Our target is an ABM domain-containing protein from Pseudomonas: MLVSAINTVEIHANQGRSNEVGTRLPRMLDVLNSTTPCVAYTFTASKHDNASWIVSGYWQSETQMQAHFSHPELTGFMELLWSGAISHIQFNSFVVDANEVT

Our starting binder is an antibody Fv, numbered sequentially along each chain: VH: QVQLVQSGAEVKKPGASVKVSCKAFGYTFLNYPMHWVRQAPGQGLEWVGWILPSWNWKNYAQKFQGRVTMTRDTSISTAYMELSRLRSDDTAVYYCARFSLSNNARSDGAYWGQGTMVTVSS VL: DIQMTQSPSSVSASVGDRVTIACRASQSVTNFLNWYQQRPGKAPQLLIYAASNLQSGVPSRFSGSGSGTDFTLTINSLQPEDFATYYCQQGRGLPITFGGGTKLEIK

Predicted complex (target, then binder):
């Protein structure tokens, strides 16, 4: 359950394409959740415009997170950009300070 | 304004390695894949691979798998391509490029480095 | 891999002529096709993206058409500065692939 690393993908859909993105993302994440040792892959949609998402992968170790960056399903994010479904994509990763233990 | 500046020309012997650099200006280096494309003298364009700096995420053309290594240094916004076990048919101009991958009405543009000539001769 | 075939490999034409260049993909790339111009000694420059969209700053005499597997670049009213080699490039999938190029010579 301890999360030590997080990777994120910020996605903005093109006008008129948000339903398409909202349909494709869960399918991609189902594959990632079932085929990687992540704690979870989740996404959050903006309630304002239903056109923005933050996808988050949660990992027990940075090593596990880094190893999955070769996973073939990840090309689906670039395919969303290439198809014209999204106008913006941003990729980040973080190492999370585990805890304060006194 | 986006600009990609590459390292200078190199002359190498067969069997050696070469490492070409590409420094990026004018955009957020972490956010875009950096592509490498080569062009032998008088020949067409050949894609070598790409690296996404933020994830250190790489894809190489099968022809170069095992001989090419793409890396980056995010602190200086610089991508690198290293090609090993050089042969005479690796003689080419090597470009770094940030391609437009968008197919919507808004183009991100396509920007190329000036090219780095690598000559492999005995 | 998606193979890209360009024709013709070279063409010689006069200023004012209309020139067409064809590009065929071995499988559908939908509209993920770009056209580049490369002048001697220079890096390629984007002309057309997504099959038919003119890149900013490109003269209107250039146009692109097609979808799926068959694409065309058209240059109307050829100008002396259009002497260059032209490449198509698919962006539908990896590996990224280019056509073999078309060298345009102006008489």
């Amino acid at each position: 359950m301890l999360v030590s690393a997080i990777n994120t993908v910020e996605i903005h859909a093109n006008q008129g394409r948000s339903n398409e993105v909202g349909t494709r993302l869960p399918r991609m994440l189902d594959v990632l959740n079932s085929t990687t040792p992540c704690v979870a892959y989740t996404f959050t949609a903006s309630k304002h415009d239903n056109a923005s998402w933050i996808v988050s992968g949660y990992w027990q170790s940075e090593t596990q997170m880094q190893a999955h960056f070769s996973h073939p399903e990840l090309t689906g994010f670039m395919e969303l950009l290439w198809s014209g479904a999204i106008s913006h994509i941003q990729f980040n990763s973080f190492v999370v300070d585990a805890n304060e233990v006194t | 304004q986006v600009q990609l500046v590459q390292s200078g020309a190199e002359v190498k012997k067969p069997g050696a390695s070469v490492k070409v650099s590409c420094k990026a200006f004018g955009y957020t280096f972490l956010n875009y894949p950096m592509h490498w494309v080569r062009q032998a003298p008088g020949q067409g364009l050949e894609w070598v691979g790409w690296i996404l700096p933020s994830w250190n995420w790489k894809n190489y053309a099968q022809k170069f798998q095992g001989r090419v290594t793409m890396t980056r240094d995010t602190s200086i916004s610089t991508a690198y391509m290293e090609l090993s076990r050089l042969r005479s048919d690796d003689t080419a101009v090597y470009y770094c490029a940030r391609f437009s991958l968008s197919n919507n009405a808004r183009s991100d543009g396509a920007y190329w480095g000036q090219g780095t000539m690598v000559t492999v001769s005995s | 891999d998606i193979q890209m075939t360009q024709s013709p490999s070279s063409v010689s034409a006069s200023v004012g002529d209309r020139v067409t260049i064809a590009c065929r993909a071995s499988q559908s790339v939908t509209n993920f096709l770009n056209w580049y111009q490369q002048r001697p000694g220079k890096a390629p420059q984007l002309l057309i993206y997504a099959a038919s969209n003119l890149q900013s700053g490109v003269p209107s005499r250039f146009s692109g058409s097609g979808s799926g597997t068959d694409f065309t670049l058209t240059i109307n009213s050829l100008q002396p500065e259009d002497f260059a080699t032209y490449y198509c490039q698919q962006g539908r999938g990896l590996p990224i692939t280019f056509g073999g190029g078309t060298k345009l010579e102006i008489k």

Every structure and every effect on binding here comes from computation, not from experiment.

With heavy-chain tryptophan 55 changed to isoleucine, the antibody is predicted to be a far inferior binder. This CDR-H2 tryptophan lies against the target's Val9, Phe69, Leu74 and Phe91, and hydrogen-bonds to the backbone of target Asn92. With isoleucine, the antibody finds no reliable placement. Isoleucine is hydrophobic too, but presumably too small to cover that patch, and its side chain cannot hydrogen-bond. The starting design remains our best so far, the incumbent.

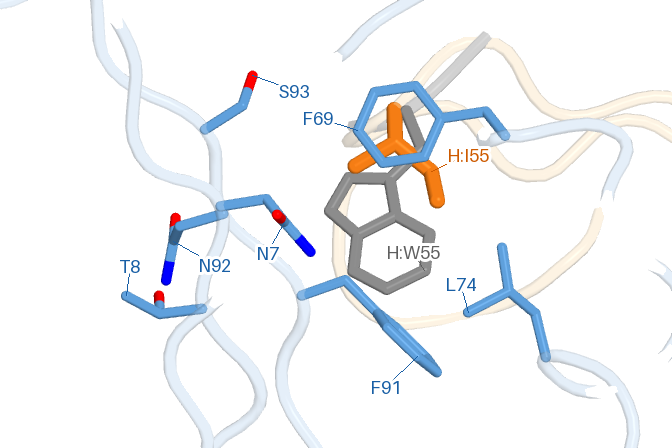
Heavy-chain tryptophan 55 (gray) to isoleucine (orange), overlaid on the earlier pose, with target Asn7, Phe69, Leu74, Phe91 and Asn92 in blue. Throughout, dashed lines are the polar contacts of just the one model drawn; the description keeps to bonds found in a majority of the models.

What the next variant, light-chain isoleucine 96 to leucine, does to predicted binding is improve it. Neither side chain at this CDR-L3 position keeps a steady hold on the target. The changes are elsewhere: heavy-chain Trp55 reaches target Asn7, heavy-chain Leu101 meets target Ile89, and heavy-chain Asn103 pairs backbones with target Ser87, while heavy-chain Ser54 leaves target Phe91. The effect may be indirect, through how the loops settle. We carry the leucine forward.

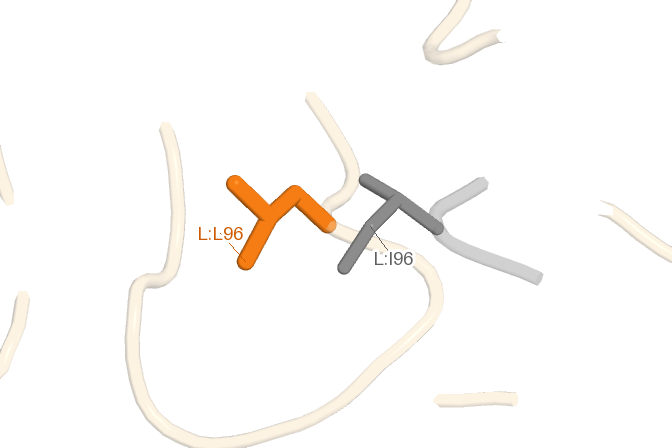
Light-chain isoleucine 96 to leucine, with no target residue near enough to draw.

Let's talk about heavy-chain tryptophan 55 to isoleucine on this new background. It badly hurts predicted binding. The tryptophan's contacts now extend to target Asn7, and without it there is again no trustworthy pose. The incumbent stays.

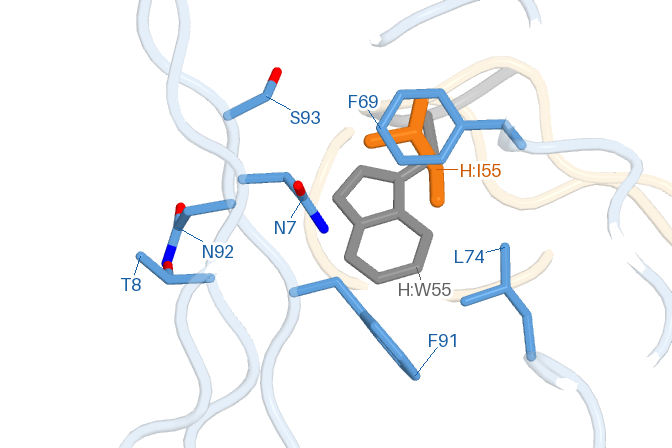
Heavy-chain tryptophan 55 to isoleucine, overlaid on the earlier pose beside target Asn7, Phe69, Leu74 and Phe91.

As a result of changing heavy-chain proline 33 to phenylalanine, predicted affinity is gained. In the incumbent, this CDR-H1 proline has no stable contact, whereas phenylalanine reaches both Met78 on a target helix and Phe91 on a target strand. Methionine and aromatic side chains are good partners for a phenyl ring, which plausibly explains the gain. Heavy-chain Ser54 also picks up a hydrogen bond to the backbone of target Phe91, although heavy-chain Trp50, Trp55 and Leu101 give up some packing. We keep Phe33.

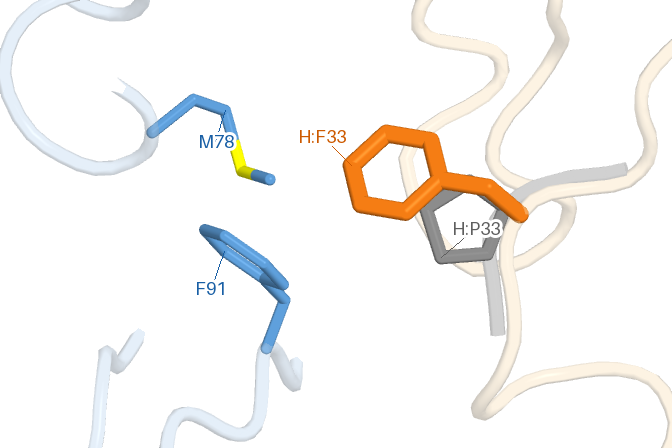
Heavy-chain proline 33 to phenylalanine, with target Met78 and Phe91.

With heavy-chain tryptophan 55 to isoleucine installed in this incumbent, we get an inferior binder in the prediction. This time there is a pose to inspect. Isoleucine touches the target's Phe69, Phe91, Asn92 and Ser93, but misses Val9, Leu74 and the backbone hydrogen bond. Heavy-chain Phe33 also slips off target Phe91, and a new hydrogen bond from heavy-chain Asn31 to target Gln90 apparently cannot compensate. Tryptophan stays.

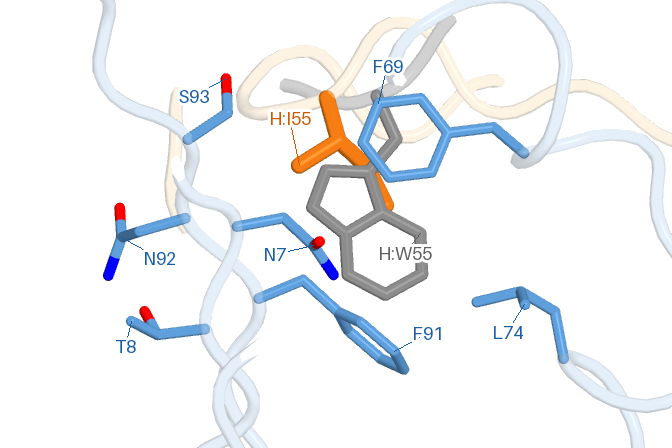
Heavy-chain tryptophan 55 to isoleucine, with target Phe69, Leu74, Phe91, Asn92 and Ser93.

What does light-chain phenylalanine 32 to tryptophan do to modelled binding? It improves it. Either ring at this CDR-L1 position rests on Leu81 and Trp82 of the target's helix. Tryptophan gives up a contact with target Gly84 but adds a hydrogen bond to the backbone of Trp82. Its indole offers a donor that phenylalanine lacks, a likely source of the advantage. Farther off, heavy-chain Asn31 hydrogen-bonds to target Gln90, and heavy-chain Trp55 and Trp57 meet target Asn7 and Phe69, respectively. This variant becomes the incumbent.

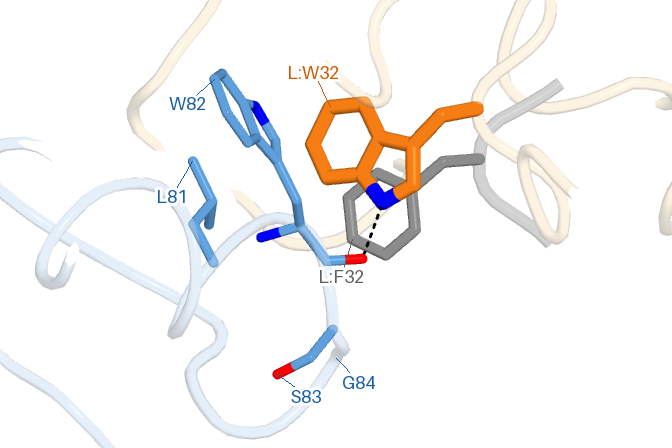
Light-chain phenylalanine 32 to tryptophan, with target Leu81, Trp82, Ser83 and Gly84.

Now consider light-chain tryptophan 32 to isoleucine. It hurts predicted binding. The shorter side chain only grazes target Trp82, losing both the hydrogen bond and the contact with target Leu81. Its neighbours suffer too: the backbone of light-chain Gly91 loses a hydrogen bond to target Trp82, and light-chain Arg92 loses its salt bridge to target Glu79. The large ring may therefore help position this whole corner of the interface. We retain it.

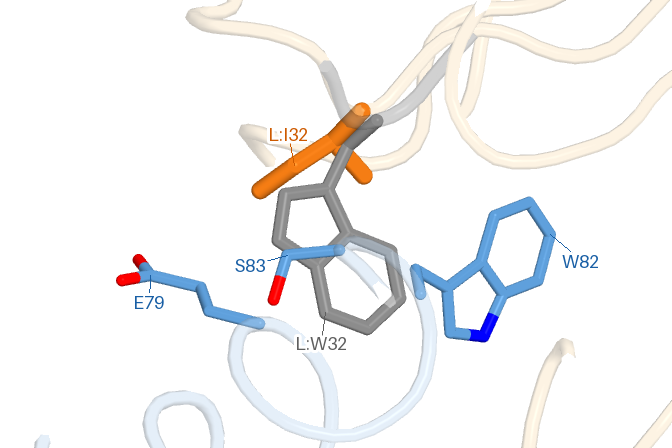
Light-chain tryptophan 32 to isoleucine, with the old binder overlaid on the new pose near target Glu79, Trp82 and Ser83.

When we change heavy-chain asparagine 103 to serine, computed affinity is essentially neither gained nor lost. The CDR-H3 asparagine just brushes target Ser87, while serine makes a backbone-to-backbone hydrogen bond with it, a bond that needs no particular side chain. Contacts with target Trp82 are added, but heavy-chain Trp55 and Trp57 lose some packing, so the changes may simply cancel. Asparagine remains.

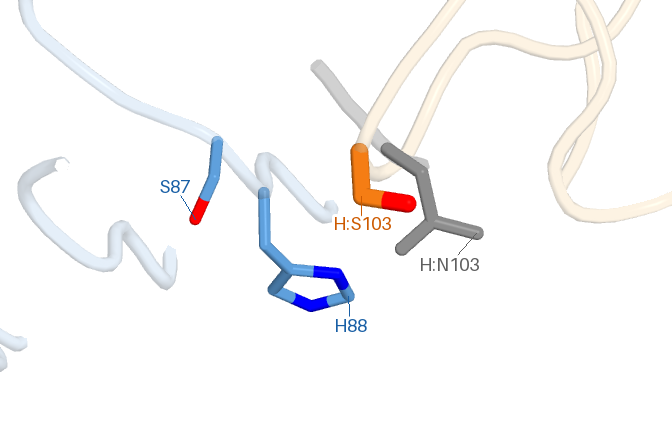
Heavy-chain asparagine 103 to serine, with target Ser87 and His88.

With heavy-chain tryptophan 55 changed to valine, the expected result is a far inferior binder. Like isoleucine, valine touches the target's Phe69, Phe91, Asn92 and Ser93. It fails to reach target Asn7, Val9 and Leu74, the backbone hydrogen bond goes, and heavy-chain Phe33 again parts from target Phe91. A short, branched side chain seems unable to span this surface. The incumbent holds.

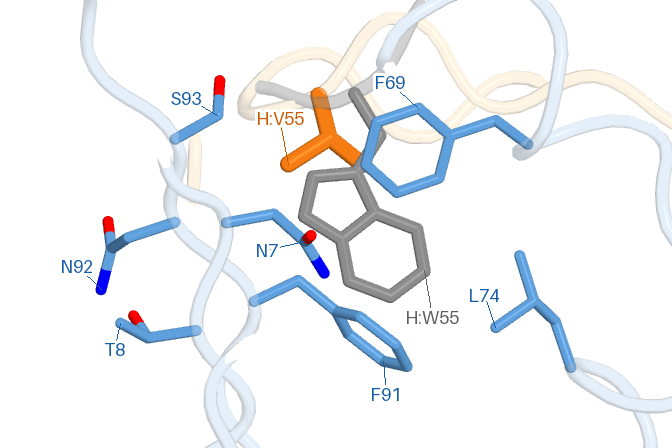
Heavy-chain tryptophan 55 to valine, with target Asn7, Phe69, Leu74, Phe91 and Asn92.

What the replacement of heavy-chain asparagine 31 to isoleucine does to predicted binding is improve it. This CDR-H1 asparagine both leans on target Gln90 and hydrogen-bonds to it. Isoleucine keeps only the packing, and heavy-chain Trp57 stops packing against target Phe69, so the contacts alone don't explain the gain. Perhaps a nonpolar group suits the glutamine's methylenes and costs less to take out of water. Ile31 joins the incumbent.

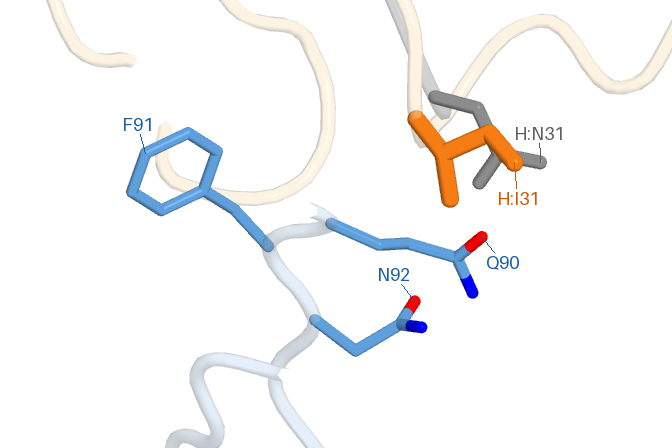
Heavy-chain asparagine 31 to isoleucine, with target Gln90, Phe91 and Asn92.

Let's turn to light-chain arginine 92 to leucine. It sharply weakens modelled binding. The CDR-L3 arginine lies against target Trp82 and forms a salt bridge with target Glu79. Leucine preserves the Trp82 contact, and its backbone even hydrogen-bonds there, but it has no charge to offer the glutamate. The missing ion pair is the likeliest cause, and a new hydrogen bond from heavy-chain Ser102 to the backbone of target Ser87 doesn't rescue the variant. We keep arginine.

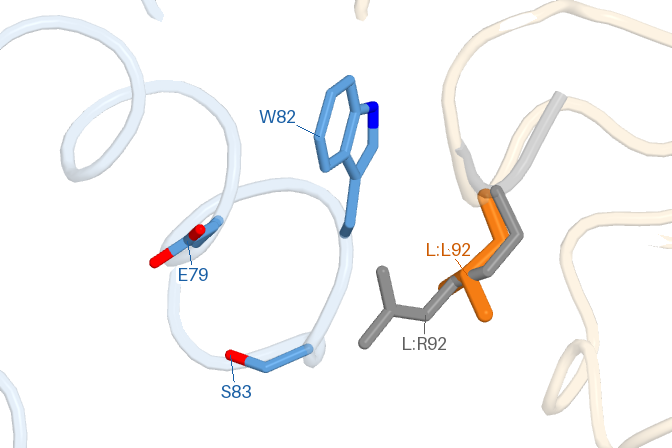
Light-chain arginine 92 to leucine, with target Glu79, Trp82 and Ser83.

As a result of changing heavy-chain tryptophan 55 to phenylalanine, a great deal of predicted affinity is lost. The replacement looks conservative, and the ring still contacts the target's Asn7, Val9, Phe69, Phe91 and Asn92. What disappears is the reach to target Leu74 and the hydrogen bond to the Asn92 backbone. We can infer that an aromatic ring alone is insufficient, and that the indole's size, its donor, or both matter. The incumbent is unchanged.

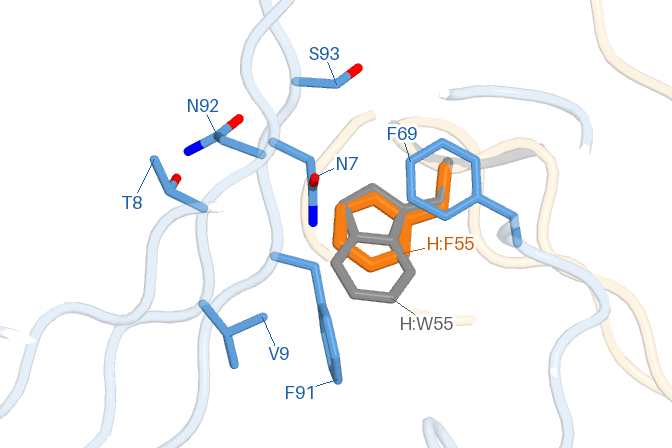
Heavy-chain tryptophan 55 to phenylalanine, with target Asn7, Val9, Phe69, Phe91 and Asn92.

With light-chain tryptophan 32 to methionine in place, the antibody is computed to be a much poorer binder. Methionine still lies against target Trp82, but loses the backbone hydrogen bond and target Leu81. As with isoleucine here, the salt bridge between light-chain Arg92 and target Glu79 disappears. A flexible hydrophobic chain seems a poor substitute for a rigid, hydrogen-bonding ring, and Trp32 stays.

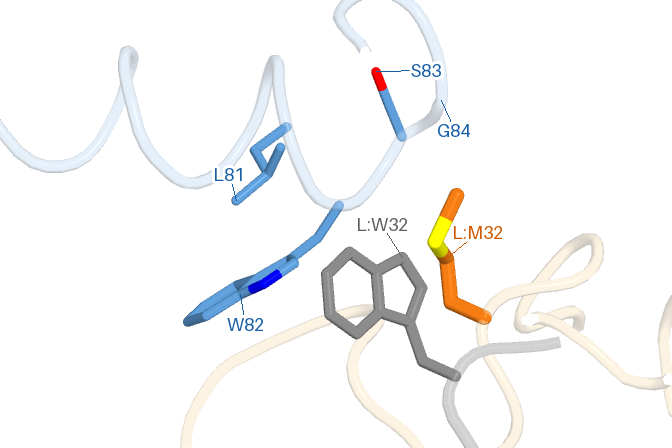
Light-chain tryptophan 32 to methionine, with target Leu81, Trp82, Ser83 and Gly84.

What does heavy-chain asparagine 104 to tyrosine do to predicted binding? It greatly reduces it. Both residues at this CDR-H3 position merely skim the target's Asn14 and Ser87, so local contacts tell us little. Elsewhere, heavy-chain Trp55 loses target Asn7, and light-chain Arg92 loses its salt bridge. The bulkier ring might shift the loop or the docking angle. We stay with asparagine.

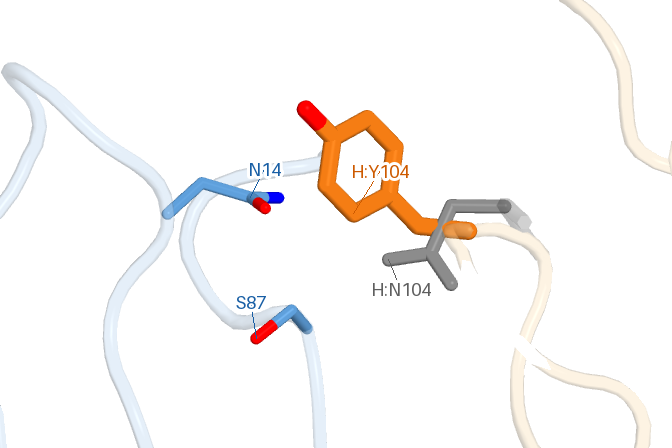
Heavy-chain asparagine 104 to tyrosine, with target Asn14 and Ser87.

Let's talk about heavy-chain tryptophan 55 to threonine. It severely hurts predicted binding. No dependable pose emerges, so there are no new contacts to read. Small, polar threonine presumably cannot stand in for the indole against the target's Val9, Phe69, Leu74 and Phe91. The incumbent stands.

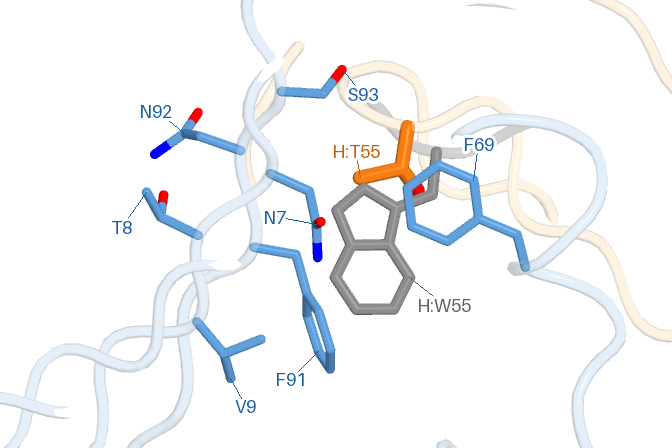
Heavy-chain tryptophan 55 to threonine, overlaid on the earlier pose beside target Asn7, Val9, Phe69, Phe91 and Asn92.

The best design, then, carries heavy-chain Ile31 and Phe33 with light-chain Trp32 and Leu96, and is predicted to bind far better than the start, with a confidently modelled interface.

Here is its sequence: VH: QVQLVQSGAEVKKPGASVKVSCKAFGYTFLIYFMHWVRQAPGQGLEWVGWILPSWNWKNYAQKFQGRVTMTRDTSISTAYMELSRLRSDDTAVYYCARFSLSNNARSDGAYWGQGTMVTVSS VL: DIQMTQSPSSVSASVGDRVTIACRASQSVTNWLNWYQQRPGKAPQLLIYAASNLQSGVPSRFSGSGSGTDFTLTINSLQPEDFATYYCQQGRGLPLTFGGGTKLEIK

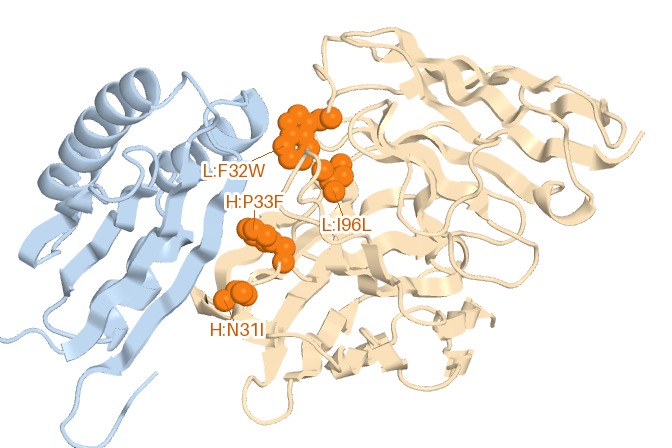
The whole final complex, with the target pale blue, the binder pale orange and the side chains that differ from the start as orange spheres.

So what does this target want? The predictions favor large aromatics over the hydrophobic surface formed by its strands and helices. Heavy-chain position 55 calls for tryptophan, spanning target Val9, Phe69, Leu74 and Phe91 while bonding to the Asn92 backbone. Beside it, heavy-chain Phe33 and Trp57 cover target Met78 and Phe91. Around target Trp82, the predictions favor tryptophan at light-chain 32, again combining packing with a backbone hydrogen bond, and arginine at light-chain 92 to pair with target Glu79. They also prefer isoleucine at heavy-chain 31 and leucine at light-chain 96, for less certain reasons. They argue against shrinking heavy-chain Trp55 or light-chain Trp32, even to phenylalanine, against trading light-chain Arg92 for an uncharged hydrophobic residue, and against a bulky ring at heavy-chain 104.